# Nanobody design against a Cyanobium response regulator

An alanine near the end of a helix lies at the center of this site, where the starting nanobody reached both its side chain and its backbone. The target is a response regulator from an unclassified Cyanobium, and the sequence may cover only one domain. The structures here are models, so every effect on binding is a prediction, not a measurement.

Target sequence: MSGHQKHLSVAVVDDDPRIRELLALELADLGSTATVYASAEELLVDPQCPGFDLLLLDLVLPGIDGFKALQRLRAKGHQGQIVIISANWNLGRSQQLIAAGANDYIVKTSLLEQLPELLANLLPGLKPCPGQERALQSA

Starting nanobody (VHH): QVQLVESGGALVQPGGSLRLSCAASGFTVSKYAMRWYRQAPGKEREWVAGMIPGGGGASYEDSVKGRFTISRDDARNTVYLQMNSLKPEDTAVYYCNVNIRGMYWGQGTQVTVSS

Predicted complex (target, then binder):
Amino acid sequence: MSGHQKHLSVAVVDDDPRIRELLALELADLGSTATVYASAEELLVDPQCPGFDLLLLDLVLPGIDGFKALQRLRAKGHQGQIVIISANWNLGRSQQLIAAGANDYIVKTSLLEQLPELLANLLPGLKPCPGQERALQSA
Amino acid sequence: QVQLVESGGALVQPGGSLRLSCAASGFTVSKYAMRWYRQAPGKEREWVAGMIPGGGGASYEDSVKGRFTISRDDARNTVYLQMNSLKPEDTAVYYCNVNIRGMYWGQGTQVTVSS
């Protein structure tokens, strides 16, 4: 008999199938349900899209890139957390993404290490989102 | 008790200028990313401009870059959108936005650019 614990619904949008598979496995180990997408277009037309608690959205995508996808999601009123993931750190890019509605910007090589805390911080609380907090400290 | 109240929308001629205000209460504007969106009739809402917390780096949607400027008055807890060189396609309801533990919107202010 498995216990029924609260777990988060997570979307992973990355055109690299190895990243999609890796993140899906890591999220499952952390008790979360992952739905994977190879493109932002697939995510945006999926009726499940409004229901995701967390979107891990690759910045560099074919077609609609991560920045444009972020803008469309927030413009449509998506309430969940949107974390942009990228191969490389860039402070100016991070600031641009936060200004456009992202909750955080995380380098892919650091993402697995940060996933447990990221999921834990999706619970209601009083402090700012980690990405906004880091941007405040960096600026 | 997060509240955002937009004001300053008006009817203006093409090429004109207008400054929108977003009075915030229930939080400190310098601590959060603040954003402007707009929605034209029959269209989806679109992001226009945003400002990060603290030092206030700003970003803009391509069609308004160079014409619009987002700014902040921390003493008044107010965010502004200065709109210059207005075009008919800028006609929309403009909304202020903050994300604290969810997305909060103001009621919007109507901007109409028409000859």

Numbering runs sequentially along each chain and follows no antibody scheme. Each candidate was made from the running best, initially the starting nanobody, and compared with it.

## 1. Y32Q

The binder's Tyr32, in CDR1, had no consistent contact with the target. Changing it to glutamine lowered predicted affinity, and the edit was dropped. The candidate could not be placed reliably. Since tyrosine had no steady partner to lose, the contacts do not explain this.

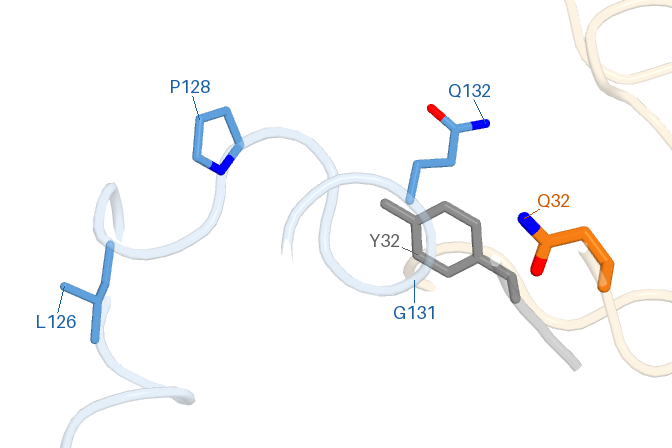
Y32Q near the target's Pro128 and Gln132, with the old side chain gray, the new one orange and target residues blue. Each close-up shows one of several predicted models, with close polar atoms joined by dashes; some don't hold up in repeat predictions, and the text doesn't count them.

## 2. R35N

Arg35, in the binder's CDR1, hydrogen-bonded to the backbone of the target's Ile98 and Ala99 and lay against Gly101. Predicted affinity fell with asparagine, so arginine stayed. No dependable pose emerged. Helix ends often expose carbonyl oxygens that suit a positively charged donor, and the shorter, neutral asparagine probably could not serve them.

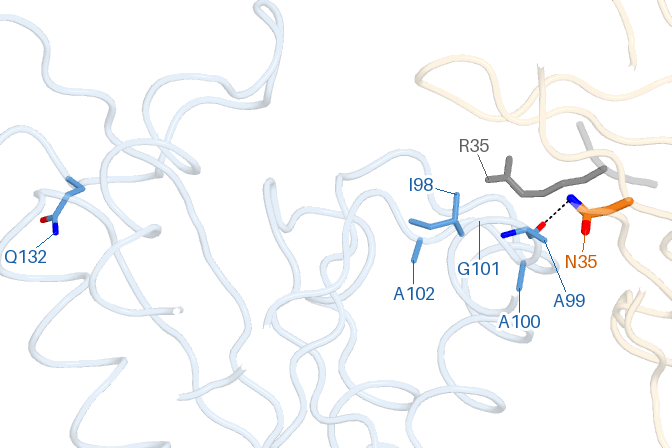
R35N beside target residues Ile98, Ala99 and Gly101.

## 3. G55D

Gly55, in the binder's CDR2, made no lasting target contact. Aspartate there decreased predicted affinity and was discarded. The binding mode became uncertain. The contacts offer no reason, although this glycine-rich loop may need a backbone shape that aspartate adopts less easily.

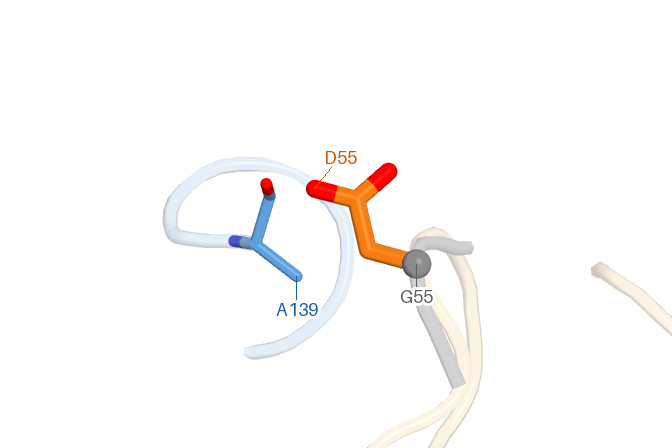
G55D overlaid on the earlier design's pose, with the target's Ala139.

## 4. Y32H

Histidine replaced the binder's Tyr32, which still lacked a regular partner. Predicted affinity was essentially unchanged, and the running best stood. The pose shifted, but His32 found no steady contact either.

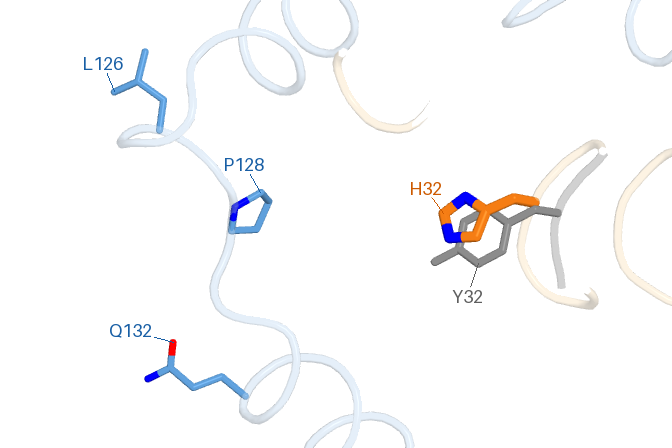
Y32H near target residues Leu126, Pro128 and Gln132.

## 5. N99I

The binder's Asn99, in CDR3, only grazed the target's Arg74 and Asn103. With isoleucine, predicted affinity rose sharply, and this candidate became the running best.

Ile99 packed against Arg74. Elsewhere, the binder's Arg35 gained contact with Ala100, its framework Arg45 hydrogen-bonded to the backbone of Ala75, and its Met103 traded side-chain packing on Gln79 for Gly77. Arginine has a hydrocarbon stem beneath its charged tip, and covering that stem with a nonpolar group likely helped the surrounding interface settle.

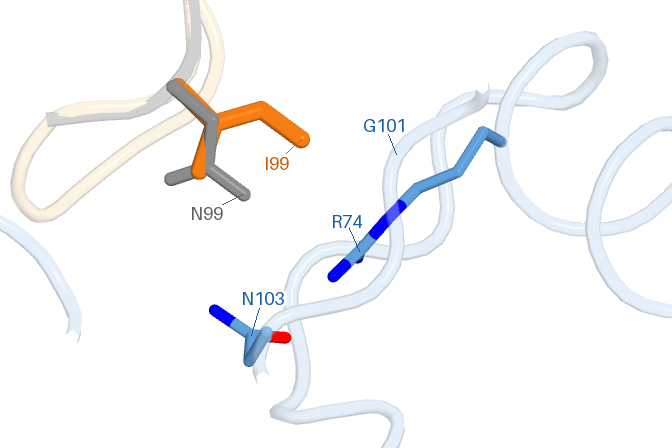
N99I with the target's Arg74, Gly101 and Asn103.

## 6. A33N

Ala33, in the binder's CDR1, lightly touched the target's Ile98 and Gln132. Asparagine brought a large decrease in predicted affinity and was not kept. The pose was unreliable, perhaps because a larger polar group did not fit beside Ile98.

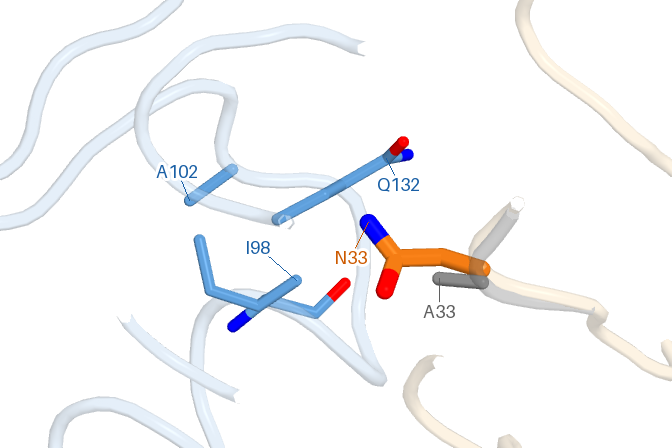
A33N superimposed on the earlier pose, near the target's Ile98 and Gln132.

## 7. G102K

The binder's Gly102, in CDR3, just brushed the target's Gln79. Lysine increased predicted affinity, and the new running best carried N99I + G102K.

Lys102 itself still only brushed Gln79, while the backbone of the binder's Ala33 gained a hydrogen bond to the target's Gln132. The benefit may have been indirect, since replacing glycine restricts a loop's motion and lysine adds charge.

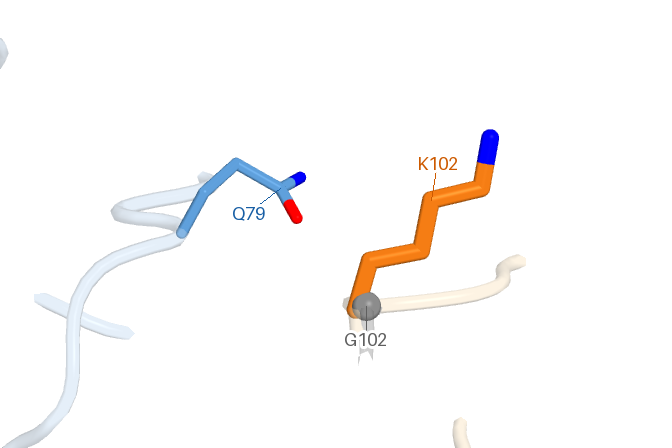
G102K beside the target's Gln79.

## 8. I52A

Ile52, in the binder's CDR2, rested on the target's Gln95, Ile98, Ala99 and Ala135. When it was trimmed to alanine, predicted affinity fell steeply, so isoleucine remained. No convincing pose was found. A lone methyl group probably left this largely nonpolar patch uncovered.

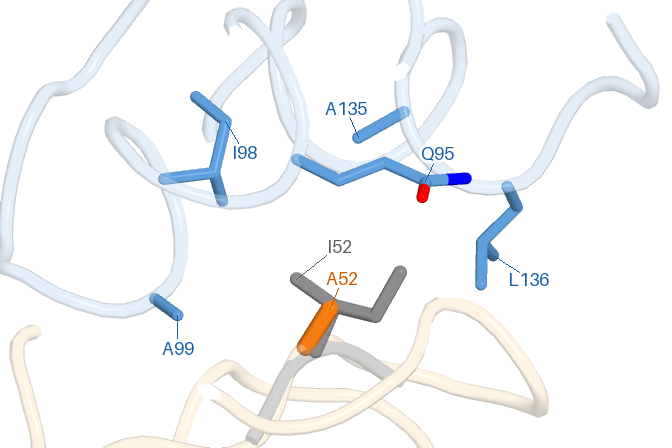
I52A laid onto the earlier pose, with the target's Gln95, Ile98, Ala99 and Ala135.

## 9. G50K

Gly50, in the binder's CDR2, was in marginal contact with the target's Ala99. Lysine caused a large fall in predicted affinity and was set aside. The complex could not be modeled with confidence, suggesting that a long side chain had no room against the target helix.

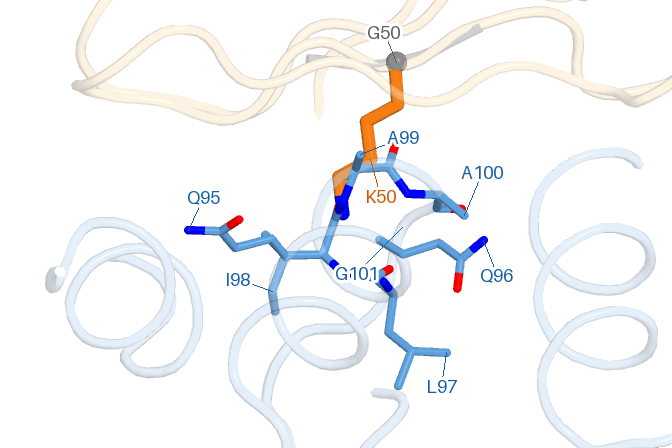
G50K overlaid on the earlier pose, beside target residues Gln95 through Gly101.

## 10. P53M

The binder's Pro53, in CDR2, packed against the target's Gln132 and Leu136. Predicted affinity decreased with methionine, and proline was retained.

The pose moved, Met53 merely skimmed Ile98, and the binder's Ala33 lost its hydrogen bond to Gln132. Proline's compact ring probably both shaped the loop and fitted this surface in a way that flexible methionine did not.

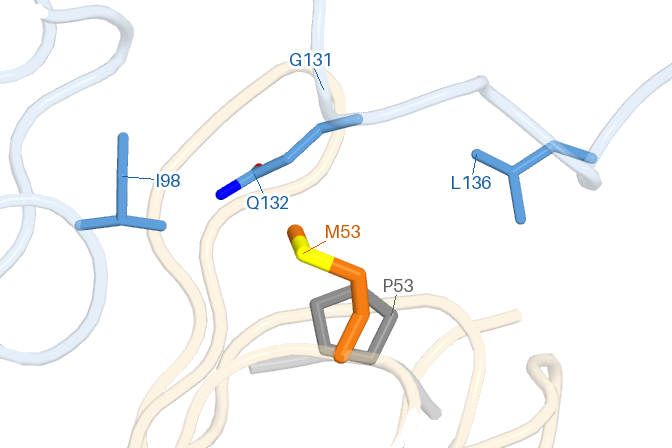
P53M with the target's Ile98, Gln132 and Leu136.

## 11. R35N

This edit returned in the N99I + G102K background, where the binder's Arg35 bonded to the backbone of the target's Ile98 and Ala99 and packed along Ala99, Ala100 and Gly101. This time predicted affinity fell sharply, and arginine again stayed. No trustworthy pose resulted, so the CDR3 edits apparently could not make up for losing its reach and hydrogen bonds.

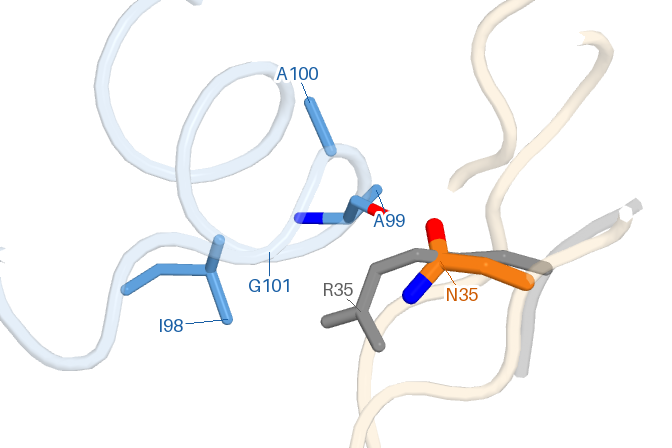
R35N facing target residues Ile98 through Gly101.

## 12. G50I

Isoleucine replaced the binder's Gly50, which sat just within reach of the target's Ala99. Predicted affinity decreased greatly, leaving the running best unchanged. The pose was again uncertain. As charged and nonpolar side chains fared alike here, bulk was the likely problem.

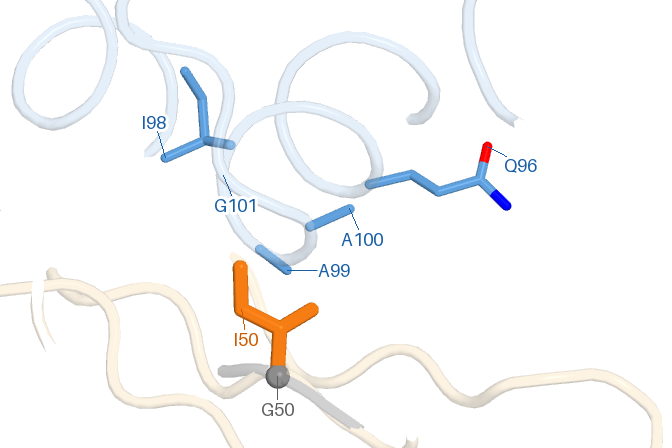
G50I superimposed on the earlier pose, near the target's Gln96, Ile98 and Ala99.

## 13. M103Q

Met103, in the binder's CDR3, lay against the target's Arg74 and Gly77 and hydrogen-bonded to Gln79 through its own backbone. Glutamine left predicted affinity about level and was not adopted.

Gln103 kept those contacts and added hydrogen bonds to the backbone of Arg74 and His78, while the binder's Ala33 lost its bond to Gln132. The new bonds may only have repaid the cost of taking an amide out of water.

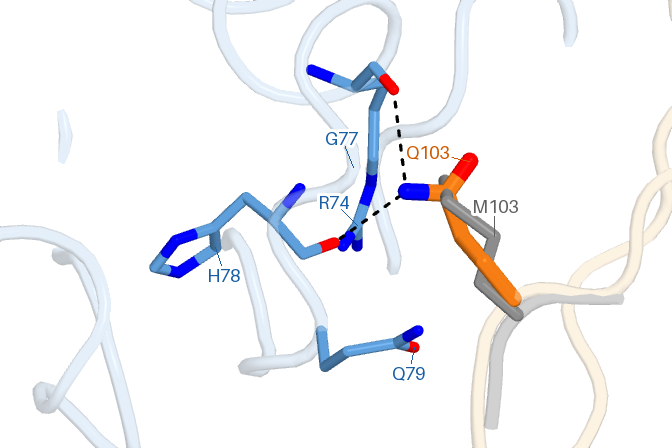
M103Q with the target's Arg74, Gly77, His78 and Gln79.

## 14. R35V

Valine took the place of the binder's Arg35, which bonded to the target backbone at Ile98 and Ala99 and covered Ala99 through Gly101. Predicted affinity fell a long way, and the edit was rejected. The candidate had no reliable pose. Valine is short and its side chain cannot donate hydrogen bonds, which, with the asparagine results, points to a need for a long donor.

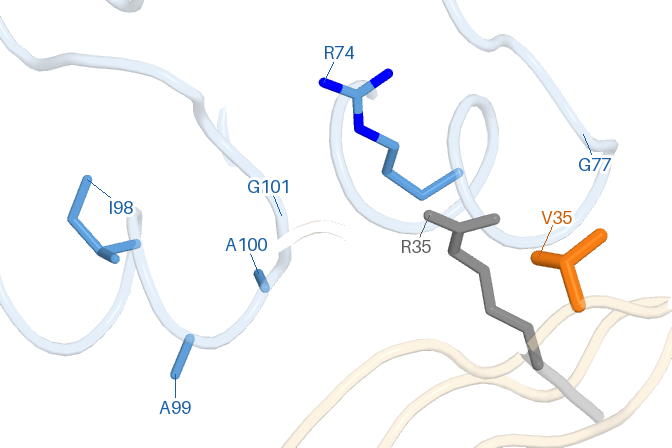
R35V near the target's Arg74, Ile98, Ala99 and Gly101.

## 15. I52V

The binder's Ile52, packed on the target's Gln95, Ile98, Ala99 and Ala135, was shortened to valine. Predicted affinity held roughly steady, and the running best kept isoleucine.

Val52 retained all but the Ala135 contact. The binder's Trp47 gained packing on Ala99 and its Gly56 backbone bonded to Gln95, while its Ala33 and Pro53 lost their interactions with Gln132. Unlike alanine, valine apparently had enough branched bulk to cover the core of the patch.

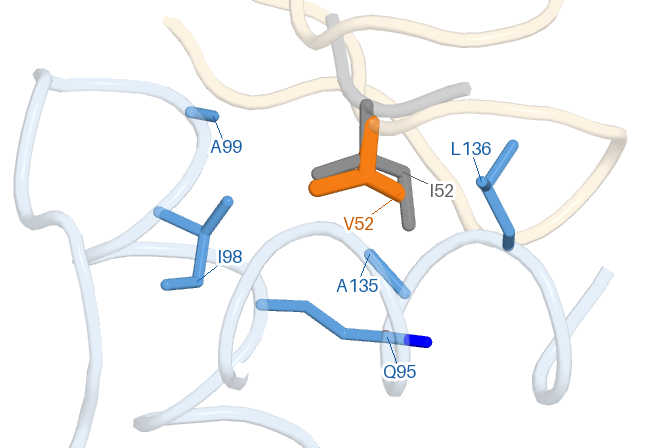
I52V with the target's Gln95, Ile98, Ala99 and Ala135.

## 16. M103F

Phenylalanine replaced the binder's Met103, which packed on the target's Arg74 and Gly77 and made a backbone hydrogen bond to Gln79. A large decrease in predicted affinity followed, so methionine stayed.

Phe103 kept the Arg74 and Gln79 interactions but lost Gly77. The binder's Arg45 exchanged its hydrogen bond to Ala75 for simple packing, its Trp47 gained packing on Ala99, and its Ala33 lost the bond to Gln132. A rigid ring probably fitted poorly where the slender, flexible methionine and glutamine both lay comfortably.

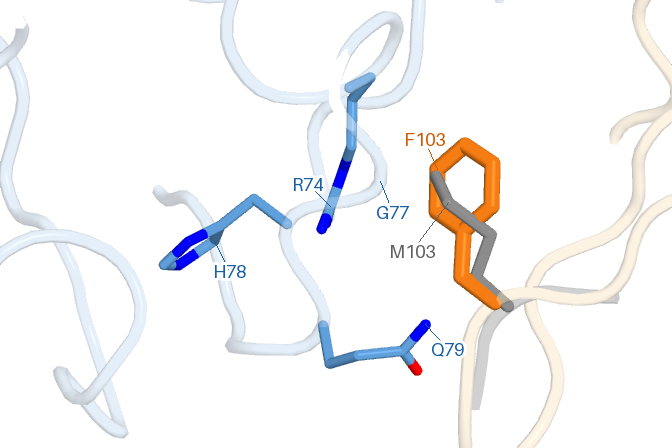
M103F beside the target's Arg74, Gly77 and Gln79.

## 17. S59D

Ser59, in the binder's CDR2, rested against the target's Gln96. Aspartate sent predicted affinity sharply down and was not carried forward. No well-defined pose remained. A carboxylate is costly to shield from water, and this one may have lacked a compensating partner.

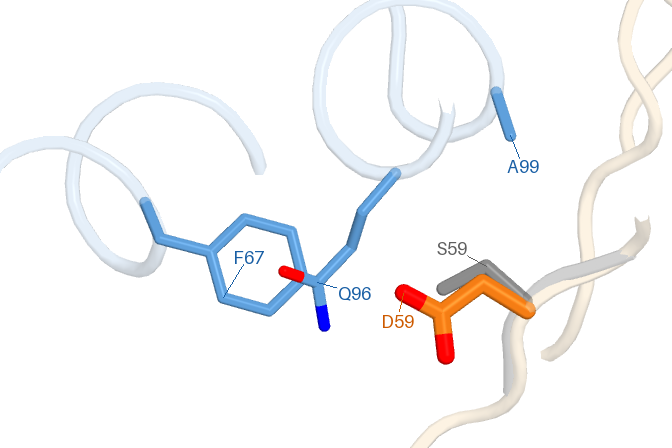
S59D laid onto the earlier pose, near the target's Phe67, Gln96 and Ala99.

## 18. Y32D

By now the binder's Tyr32 made glancing contact with the target's Pro128 and Gln132. Predicted affinity rose with aspartate, and the candidate became the running best.

Asp32 only grazed Gln132, and the binder's Ala33 and Pro53 lost their interactions with that residue. These contacts do not explain the gain. Glutamine and histidine had not helped here, but they were tried in the starting design, so either charge or background could account for the difference.

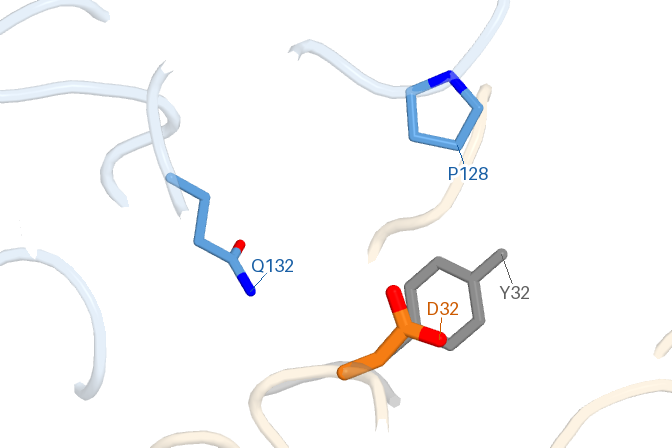
Y32D near the target's Pro128 and Gln132.

## The final design

The best design overall carried Y32D + N99I + G102K. Its predicted affinity was far higher than the starting nanobody's, and its interface was modeled with confidence.

Final sequence: QVQLVESGGALVQPGGSLRLSCAASGFTVSKDAMRWYRQAPGKEREWVAGMIPGGGGASYEDSVKGRFTISRDDARNTVYLQMNSLKPEDTAVYYCNVIIRKMYWGQGTQVTVSS

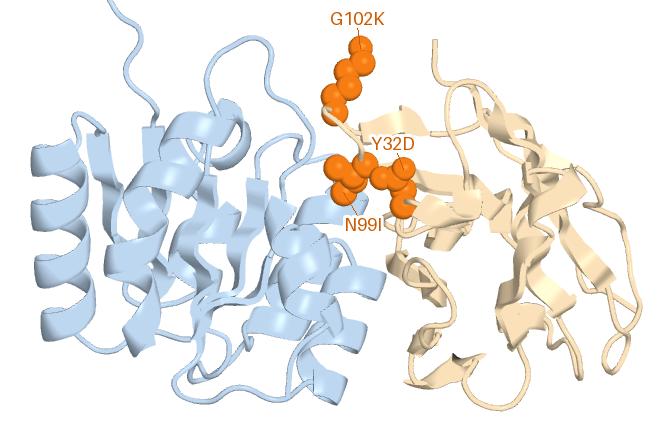
The whole final complex, with the target pale blue, the binder pale orange and side chains that differ from the start as orange spheres.

## What this target wants from a binder

Around the target's Ile98 and Ala99, the predictions favor the binder's Arg35 as a long donor to the backbone, a branched nonpolar residue at position 52, and Pro53 against Leu136. Around the target's Arg74, they favor isoleucine at binder position 99 and a slender, flexible methionine or glutamine at 103. The framework residues Tyr37 and Arg45 met this same helix, and Trp47 met Phe67, Gln71, Ala99 and Ala100, but none was varied. At the binder's rim, Lys102 and Asp32 were favored for reasons the contacts leave unclear.

On the binder, the predictions argue against shortening Arg35, cutting position 52 down to alanine, adding bulk at Gly50 or Ala33, and placing methionine at 53, phenylalanine at 103, or aspartate at 55 or 59. Extra hydrogen bonds alone were no guarantee of higher predicted affinity, and the largest gain came from a nonpolar side chain laid against the target's Arg74.